# A two-helix minibinder against RaiA

The starting design is a 64-residue minibinder that lays two helices against a helix and nearby loops of its target, the archaeal ribosome-associated translation inhibitor RaiA. All structures and binding outcomes here are computed predictions, with nothing measured in an assay.

Target: MSSSYELESGERVARIIGLPKEDSEAPLAESKFLRAVEGLRKVYPKIIEARATVKTTELPKERKRYEVQVLVELPGHRFDFVEEGWSLAETFDGVARKLKSLKTKPEKNPTYRRHPTRAEFESATM

Starting design: SEEAIERLFDRRMRWYIATQEYIEDLRREGELSEEEARRLRHEVFERYHRFMRRIRALAEALAQ

Backbone model:
């Protein structure tokens, strides 16, 4: 929303959508994500948003599969990756590791290179 | 002021992260059982989100 955008400096940049609050690991998973984003903010103080979207799939025999899609929006850059797992906290350990790797690589050789947009692919014709 | 509200958000978030890590440290050291750690983590989680809702509501009221 435009008012939220205009208050970017006054709002939290880290968001988790779909966190299963009844899961006993949800608090730990959240703290892992927040810590990783705080580490990114030290290197990229102008982060626009770091969003984790959690999808929980219930399987037979009371098993659950977690898929976490992460979007990191920076001025001029965007990183997007997916982590999956059988434990919410372990899945977020993977998320945290990938977020930490962004601190050293985004402008040199990003491990999580985003796909070229059509605009970038066509920039040579402009 | 918006800077003061942002500092409140950040300060509380850093407190939350440190507190959850401390509880996990106590669990790993054997000072808390698994059940005690889960209960404390949940209590801290609920308190954190209650506080953040209050600060968010204040920020929205001040923006209007």
């Amino acid at each position: 929303m435009s008012s939220s955008y205009e208050l970017e400096s006054g709002e939290r940049v880290a968001r988790i959508i779909g966190l299963p609050k009844e899961d006993s690991e949800a608090p730990l998973a959240e703290s892992k994500f927040l810590r990783a984003v705080e580490g990114l903010r030290k290197v990229y103080p102008k982060i626009i948003e770091a969003r984790a979207t959690v999808k929980t799939t219930e399987l037979p025999k009371e098993r659950k599969r977690y898929e976490v899609q992460v979007l990191v929006e920076l001025p001029g850059h965007r990183f997007d990756f997916v982590e999956e797992g059988w434990s919410l906290a372990e899945t977020f350990d993977g998320v945290a590791r990938k977020l930490k790797s962004l601190k050293t690589k985004p402008e040199k050789n990003p491990t999580y290179r985003r796909h070229p947009t059509r605009a970038e692919f066509e920039s040579a014709t402009m | 002021s918006e800077e003061a509200i942002e500092r409140l958000f950040d300060r509380r978030m850093r407190w939350y992260i440190a507190t959850q890590e401390y509880i996990e440290d106590l669990r790993r050291e054997g000072e808390l059982s698994e059940e005690e750690a889960r209960r404390l983590r949940h209590e801290v989680f609920e308190r954190y989100h209650r506080f953040m809702r209050r600060i968010r509501a204040l920020a929205e009221a001040l923006a209007q």

On the binder's first helix, Met13, Tyr16 and Ile17 gather around target Leu34, while Asp10 and Glu21 form salt bridges with target Arg41 and Arg35. On the second, Phe45 rests against target Leu19, Lys21, Pro27 and Glu30. Every mutation is in the binder, and each mutant is compared with the parent sequence, the best design so far.

## p.Gln20Arg/p.Arg41Glu/p.Tyr48Arg

Does this trio improve predicted binding, or is it a liability? It is a severe liability. In the parent sequence, binder Gln20 meets target Ser31, binder Arg41 lies on target Pro27, and binder Tyr48 grazes target Glu30 and Leu34. The mutant cannot be placed reliably, and no single mutation can be blamed.

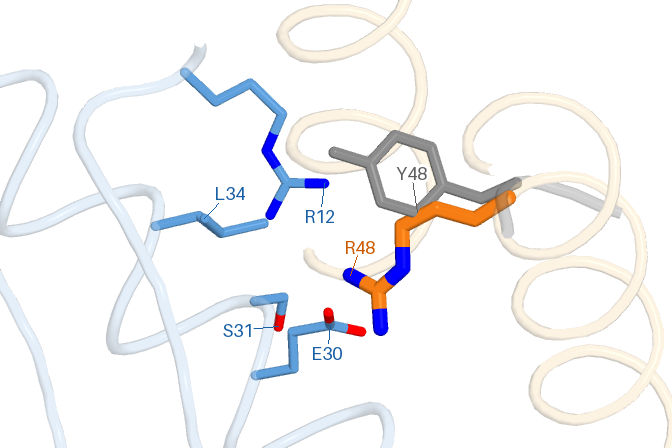
p.Tyr48Arg overlaid on the earlier pose, with the old side chain gray, the new one orange, and target Arg12, Glu30, Ser31 and Leu34 blue. These views use one predicted model apiece and draw its polar contacts as dashes; the text counts only contacts that most of the models share.

## p.His42Arg

Does p.His42Arg give the target a stronger predicted partner? Yes, and it is carried forward. Histidine only brushes target Lys21 and Pro27, whereas arginine hydrogen-bonds to the backbone of target Lys21 and Asp23. Its greater length probably brings hydrogen-bond donors within reach of this loop.

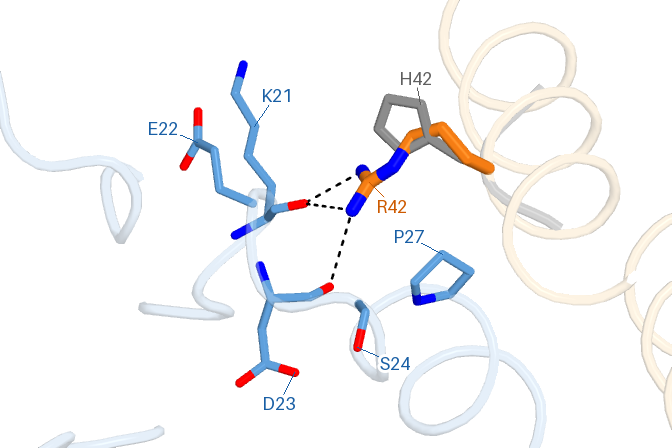
p.His42Arg beside target Lys21, Asp23 and Pro27.

## p.Asp10Ser/p.Tyr48Phe/p.Arg53Ile

Which way does modelled binding move with these three? Sharply downward. Binder Asp10 had paired with target Arg41, Tyr48 had leaned on target Leu34, and Arg53 had skimmed target Glu8. No dependable pose remains. Losing the salt bridge may matter, but its effect is not isolated.

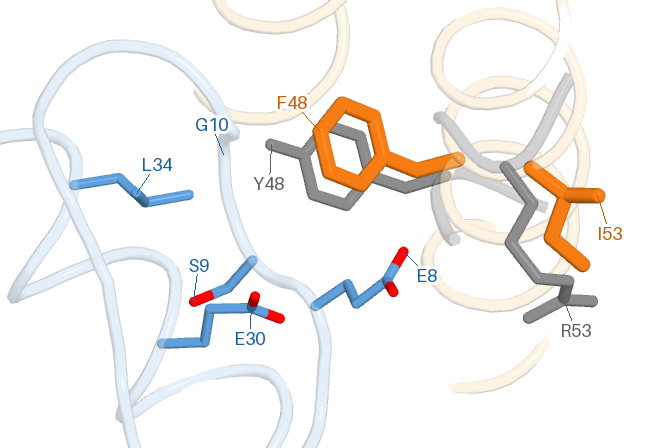
p.Tyr48Phe/p.Arg53Ile overlaid on the earlier pose, near target Glu8, Glu30 and Leu34.

## p.Arg56Lys

Should we consider p.Arg56Lys a downgrade? No, it is predicted to be a lateral move. Arginine lies against target Glu11 and forms a salt bridge with it, while lysine holds no lasting contact. That pairing apparently adds little.

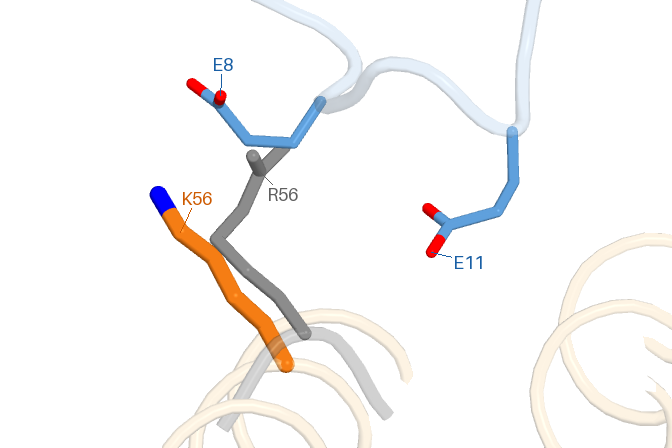
p.Arg56Lys with target Glu8 and Glu11.

## p.Phe9Arg

Is p.Phe9Arg a help to computed binding, or a liability? A major liability. Phenylalanine rests on target Arg12, and with arginine in its place the binder has no convincing position. Repulsion between the two positive side chains is a plausible cause.

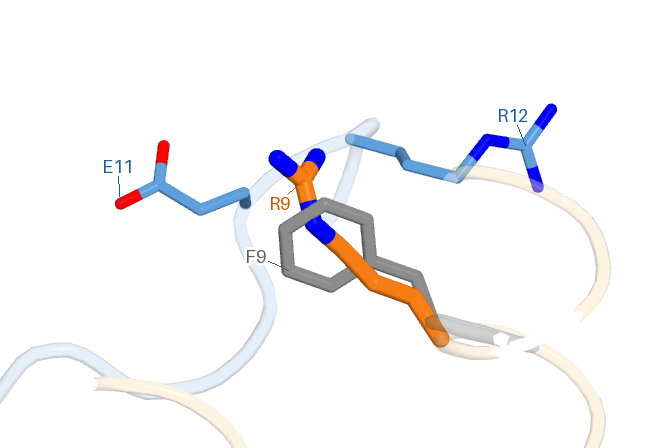
p.Phe9Arg overlaid on the earlier pose, beside target Glu11 and Arg12.

## p.Glu24Met

Would you expect a stronger partner from p.Glu24Met? The prediction is an equivalent one. Both side chains scarcely reach target Leu28, so methionine probably buries too little hydrophobic surface to matter.

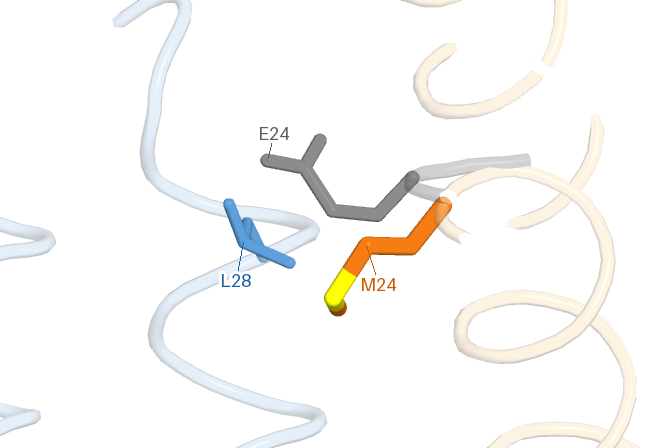
p.Glu24Met with target Leu28.

## p.Arg41Lys

Where does predicted binding go with p.Arg41Lys? Steeply downward. Binder Arg41 lies across target Pro27 and Leu28, and the lysine mutant has no trustworthy pose. Since the charge is preserved, arginine's reach or its flat guanidinium group may be what counts.

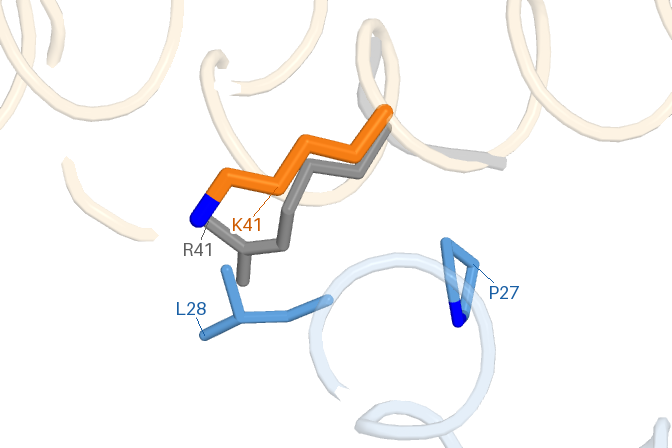
p.Arg41Lys with target Pro27 and Leu28.

## p.Met13Tyr

Is p.Met13Tyr a downgrade from the parent sequence? Yes, a large predicted downgrade. Methionine nestles against target Leu34, but with tyrosine the complex becomes uncertain. A rigid ring with a polar tip may fit poorly where a flexible, nonpolar chain sat.

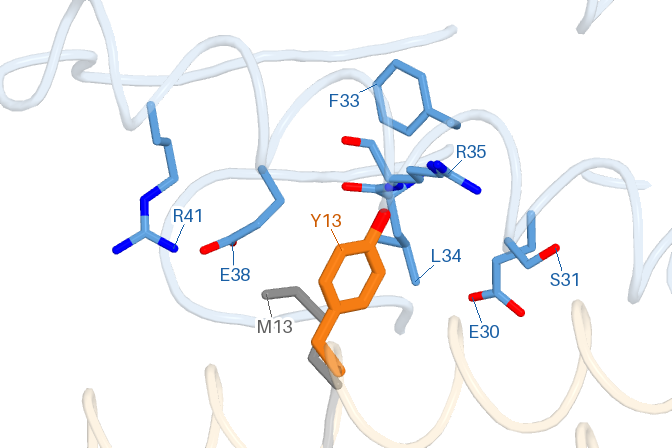
p.Met13Tyr overlaid on the earlier pose, among target Leu34, Arg35 and Glu38.

## p.Arg56Asp

Does p.Arg56Asp improve modelled binding, or hinder it? It improves binding in the model, and joins the parent sequence. The pose shifts, and position 56 trades its salt bridge with target Glu11 for one with target Arg12. Like charges also approach: binder Asp56 nears target Glu8, and binder Glu2 nears target Glu11. The new pairing or the new seating presumably outweighs them.

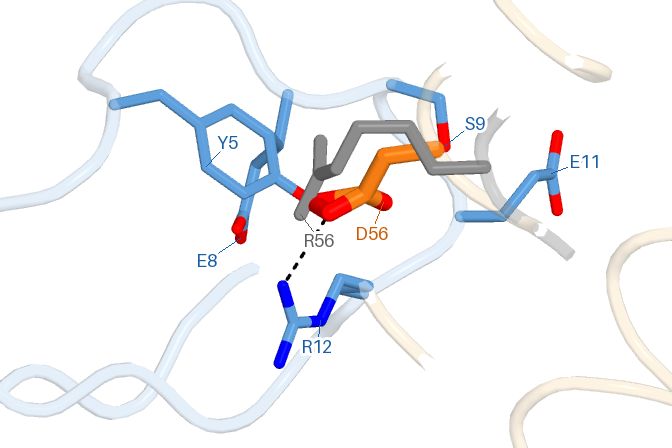
p.Arg56Asp with target Glu8, Glu11 and Arg12.

## p.Phe9Asn

Does the target gain a stronger partner with p.Phe9Asn? No, a comparable one is predicted. Phenylalanine covers target Glu11 and Arg12, whereas asparagine only grazes Arg12. The binder also shifts, separating its Arg14 from the similarly charged target Arg41. Either the ring is dispensable or that relief offsets its loss.

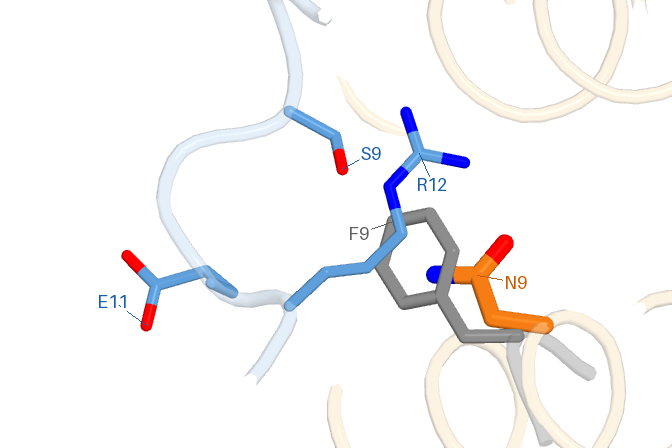
p.Phe9Asn with target Ser9, Glu11 and Arg12.

## p.Tyr16Phe/p.Glu29Arg/p.Arg38Lys

In which direction do these three move computed binding? Upward, and all are kept. Without the hydroxyl, binder Phe16 loses a hydrogen bond to the backbone of target Pro27 but still sits against Glu30, Ser31 and Leu34. Before and after, binder position 29 has no stable contact and position 38 just brushes target Ser24.

As the pose shifts, binder Phe45 gains packing against target Glu30, and binder Glu21 loses its packing against target Arg35. The helices may settle better this way, but we cannot credit any one mutation.

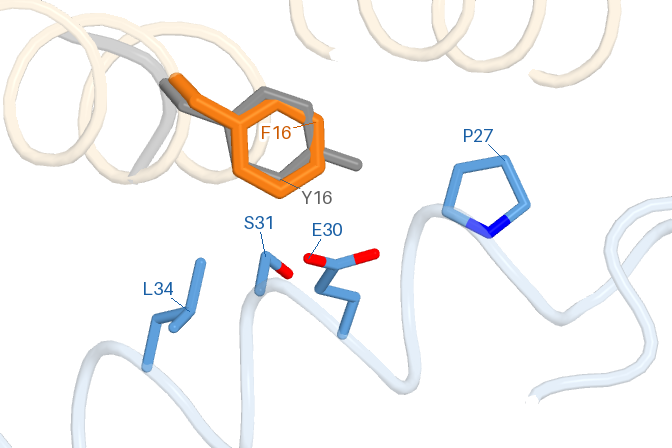
p.Tyr16Phe with target Pro27, Glu30, Ser31 and Leu34.

## p.Gln20Phe

Should p.Gln20Phe count as a downgrade? Yes, the prediction is far worse. Glutamine fits against target Pro27 and Ser31, while phenylalanine leaves the binder without a reliable placement. The site may lack room for a bulkier side chain.

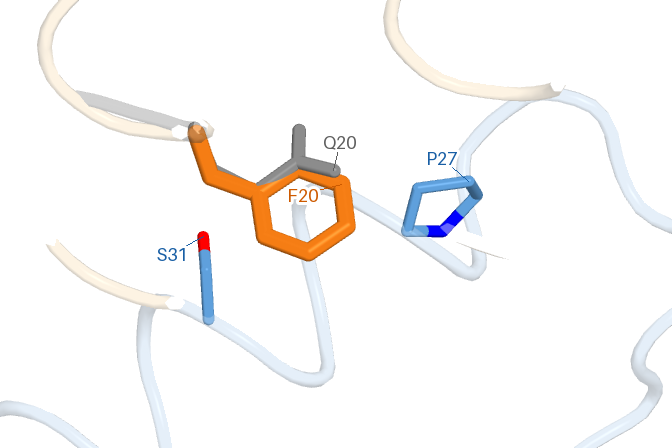
p.Gln20Phe overlaid on the earlier pose, beside target Pro27 and Ser31.

## p.Arg41Phe

Is p.Arg41Phe an improvement or a liability? It is a predicted liability. The side chain's contact moves from target Pro27 to Leu28, and binder Glu21 regains its packing against target Arg35. Lysine offered charge and phenylalanine offers a flat face, so perhaps this position needs arginine's combination of the two.

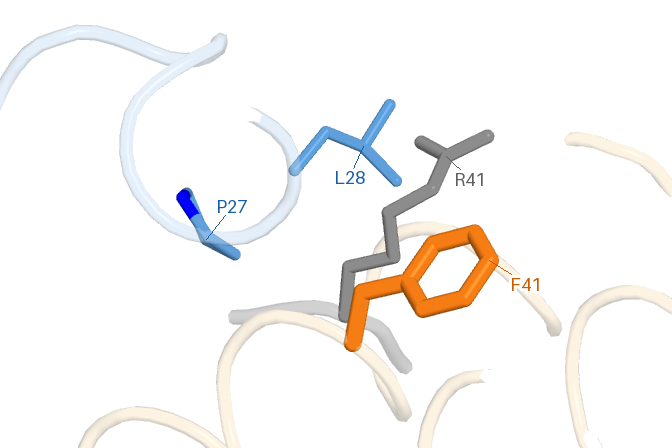
p.Arg41Phe with target Pro27 and Leu28.

## p.Phe9Met

Can p.Phe9Met make a stronger predicted partner? No, an equivalent one. Methionine rests on target Arg12 just as phenylalanine does. Taken with asparagine and arginine, this suggests a position that accepts varied neutral side chains but resists positive charge.

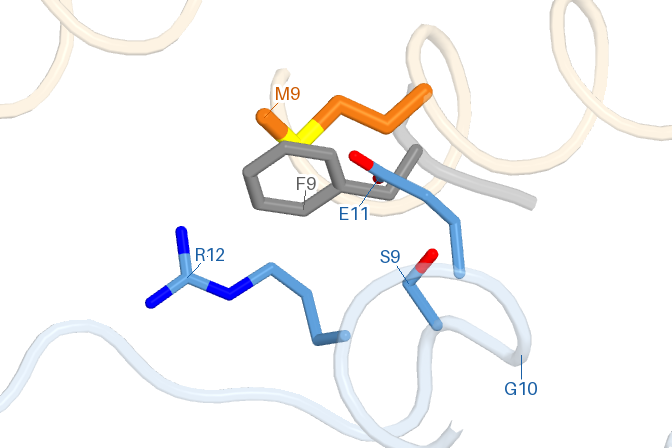
p.Phe9Met with target Ser9, Glu11 and Arg12.

## p.Phe9Met/p.Asp25Ala/p.Glu60Arg

Which way does this combination take modelled binding? Nowhere; it stays about flat. Binder Met9 keeps the contact with target Arg12, and positions 25 and 60 have no persistent contact in either form. Binder Asp56 loses its bridge to target Arg12, while binder Arg14 moves clear of target Arg41. These effects may cancel, or the bridge may matter less than it seemed.

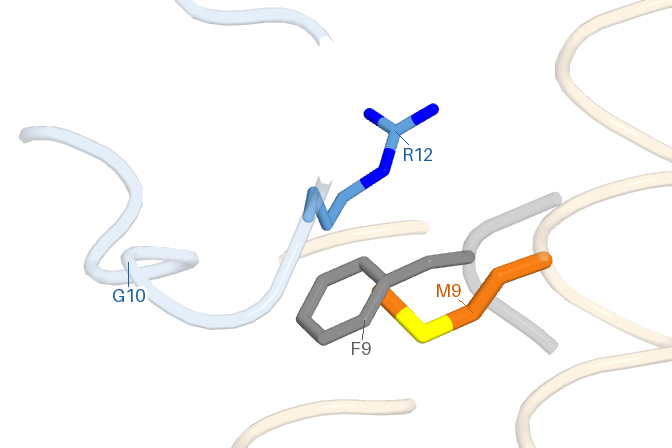
p.Phe9Met with target Gly10 and Arg12.

## p.Met13Glu

Would you call p.Met13Glu a downgrade? Yes, a steep one is predicted. Methionine's packing against target Leu34 and Glu38 gives way to a salt bridge with target Arg12. The pose shifts, binder Asp56 loses its own bridge to that arginine, and binder Arg14 leaves target Arg41. As with tyrosine, the likely cost is the loss of a well-fitted nonpolar contact.

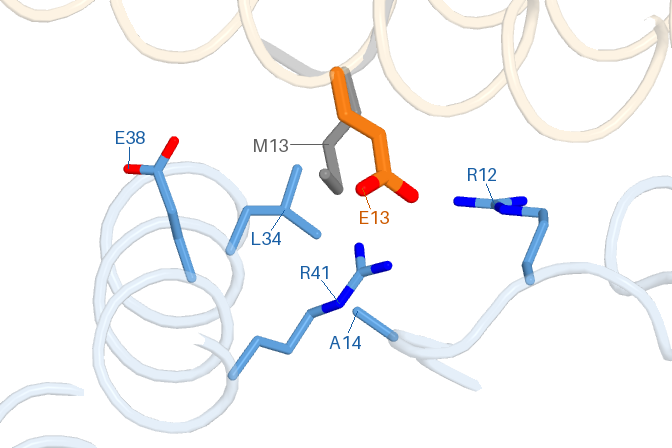
p.Met13Glu with target Arg12, Leu34 and Glu38.

## The resulting design and what RaiA wants

The best design, far ahead of the start in predicted binding and with a confidently modelled interface, carries p.Tyr16Phe/p.Glu29Arg/p.Arg38Lys/p.His42Arg/p.Arg56Asp.

Its sequence: SEEAIERLFDRRMRWFIATQEYIEDLRRRGELSEEEAKRLRREVFERYHRFMRRIDALAEALAQ

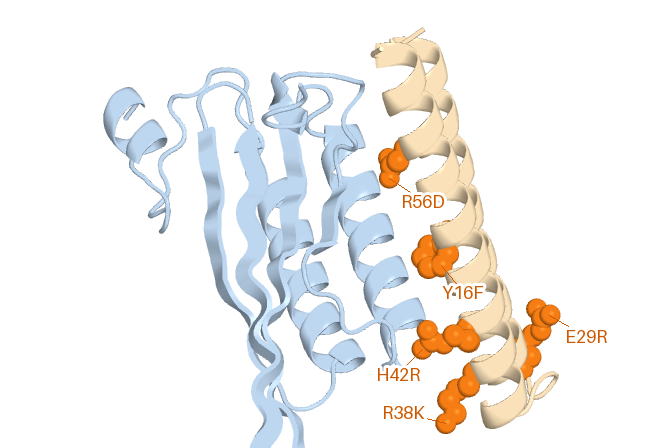
The whole final complex, with the target pale blue, the binder pale orange, and side chains that differ from the start as orange spheres.

The predictions favor a largely nonpolar center, with binder Met13, Phe16, Ile17 and Tyr48 around target Leu34, and binder Phe45 against target Pro27 and the preceding loop. Of these, only Met13 is tested alone, and it appears to need a flexible hydrophobic chain. Beside target Pro27, they favor keeping binder Gln20 and Arg41.

Around that center, they favor a long hydrogen-bond donor, arginine, at binder position 42 to reach the target's loop backbone, and aspartate at 56 near target Arg12. Binder Asp10, Arg14 and Glu21 add salt bridges to target Arg41, Glu38 and Arg35, and binder His49 hydrogen-bonds to target Glu30, though their separate worth is untested.

On the binder, the predictions argue against positive charge at 9, an aromatic or acidic residue at 13, a bulky ring at 20, and replacing Arg41, even with something as similar as lysine.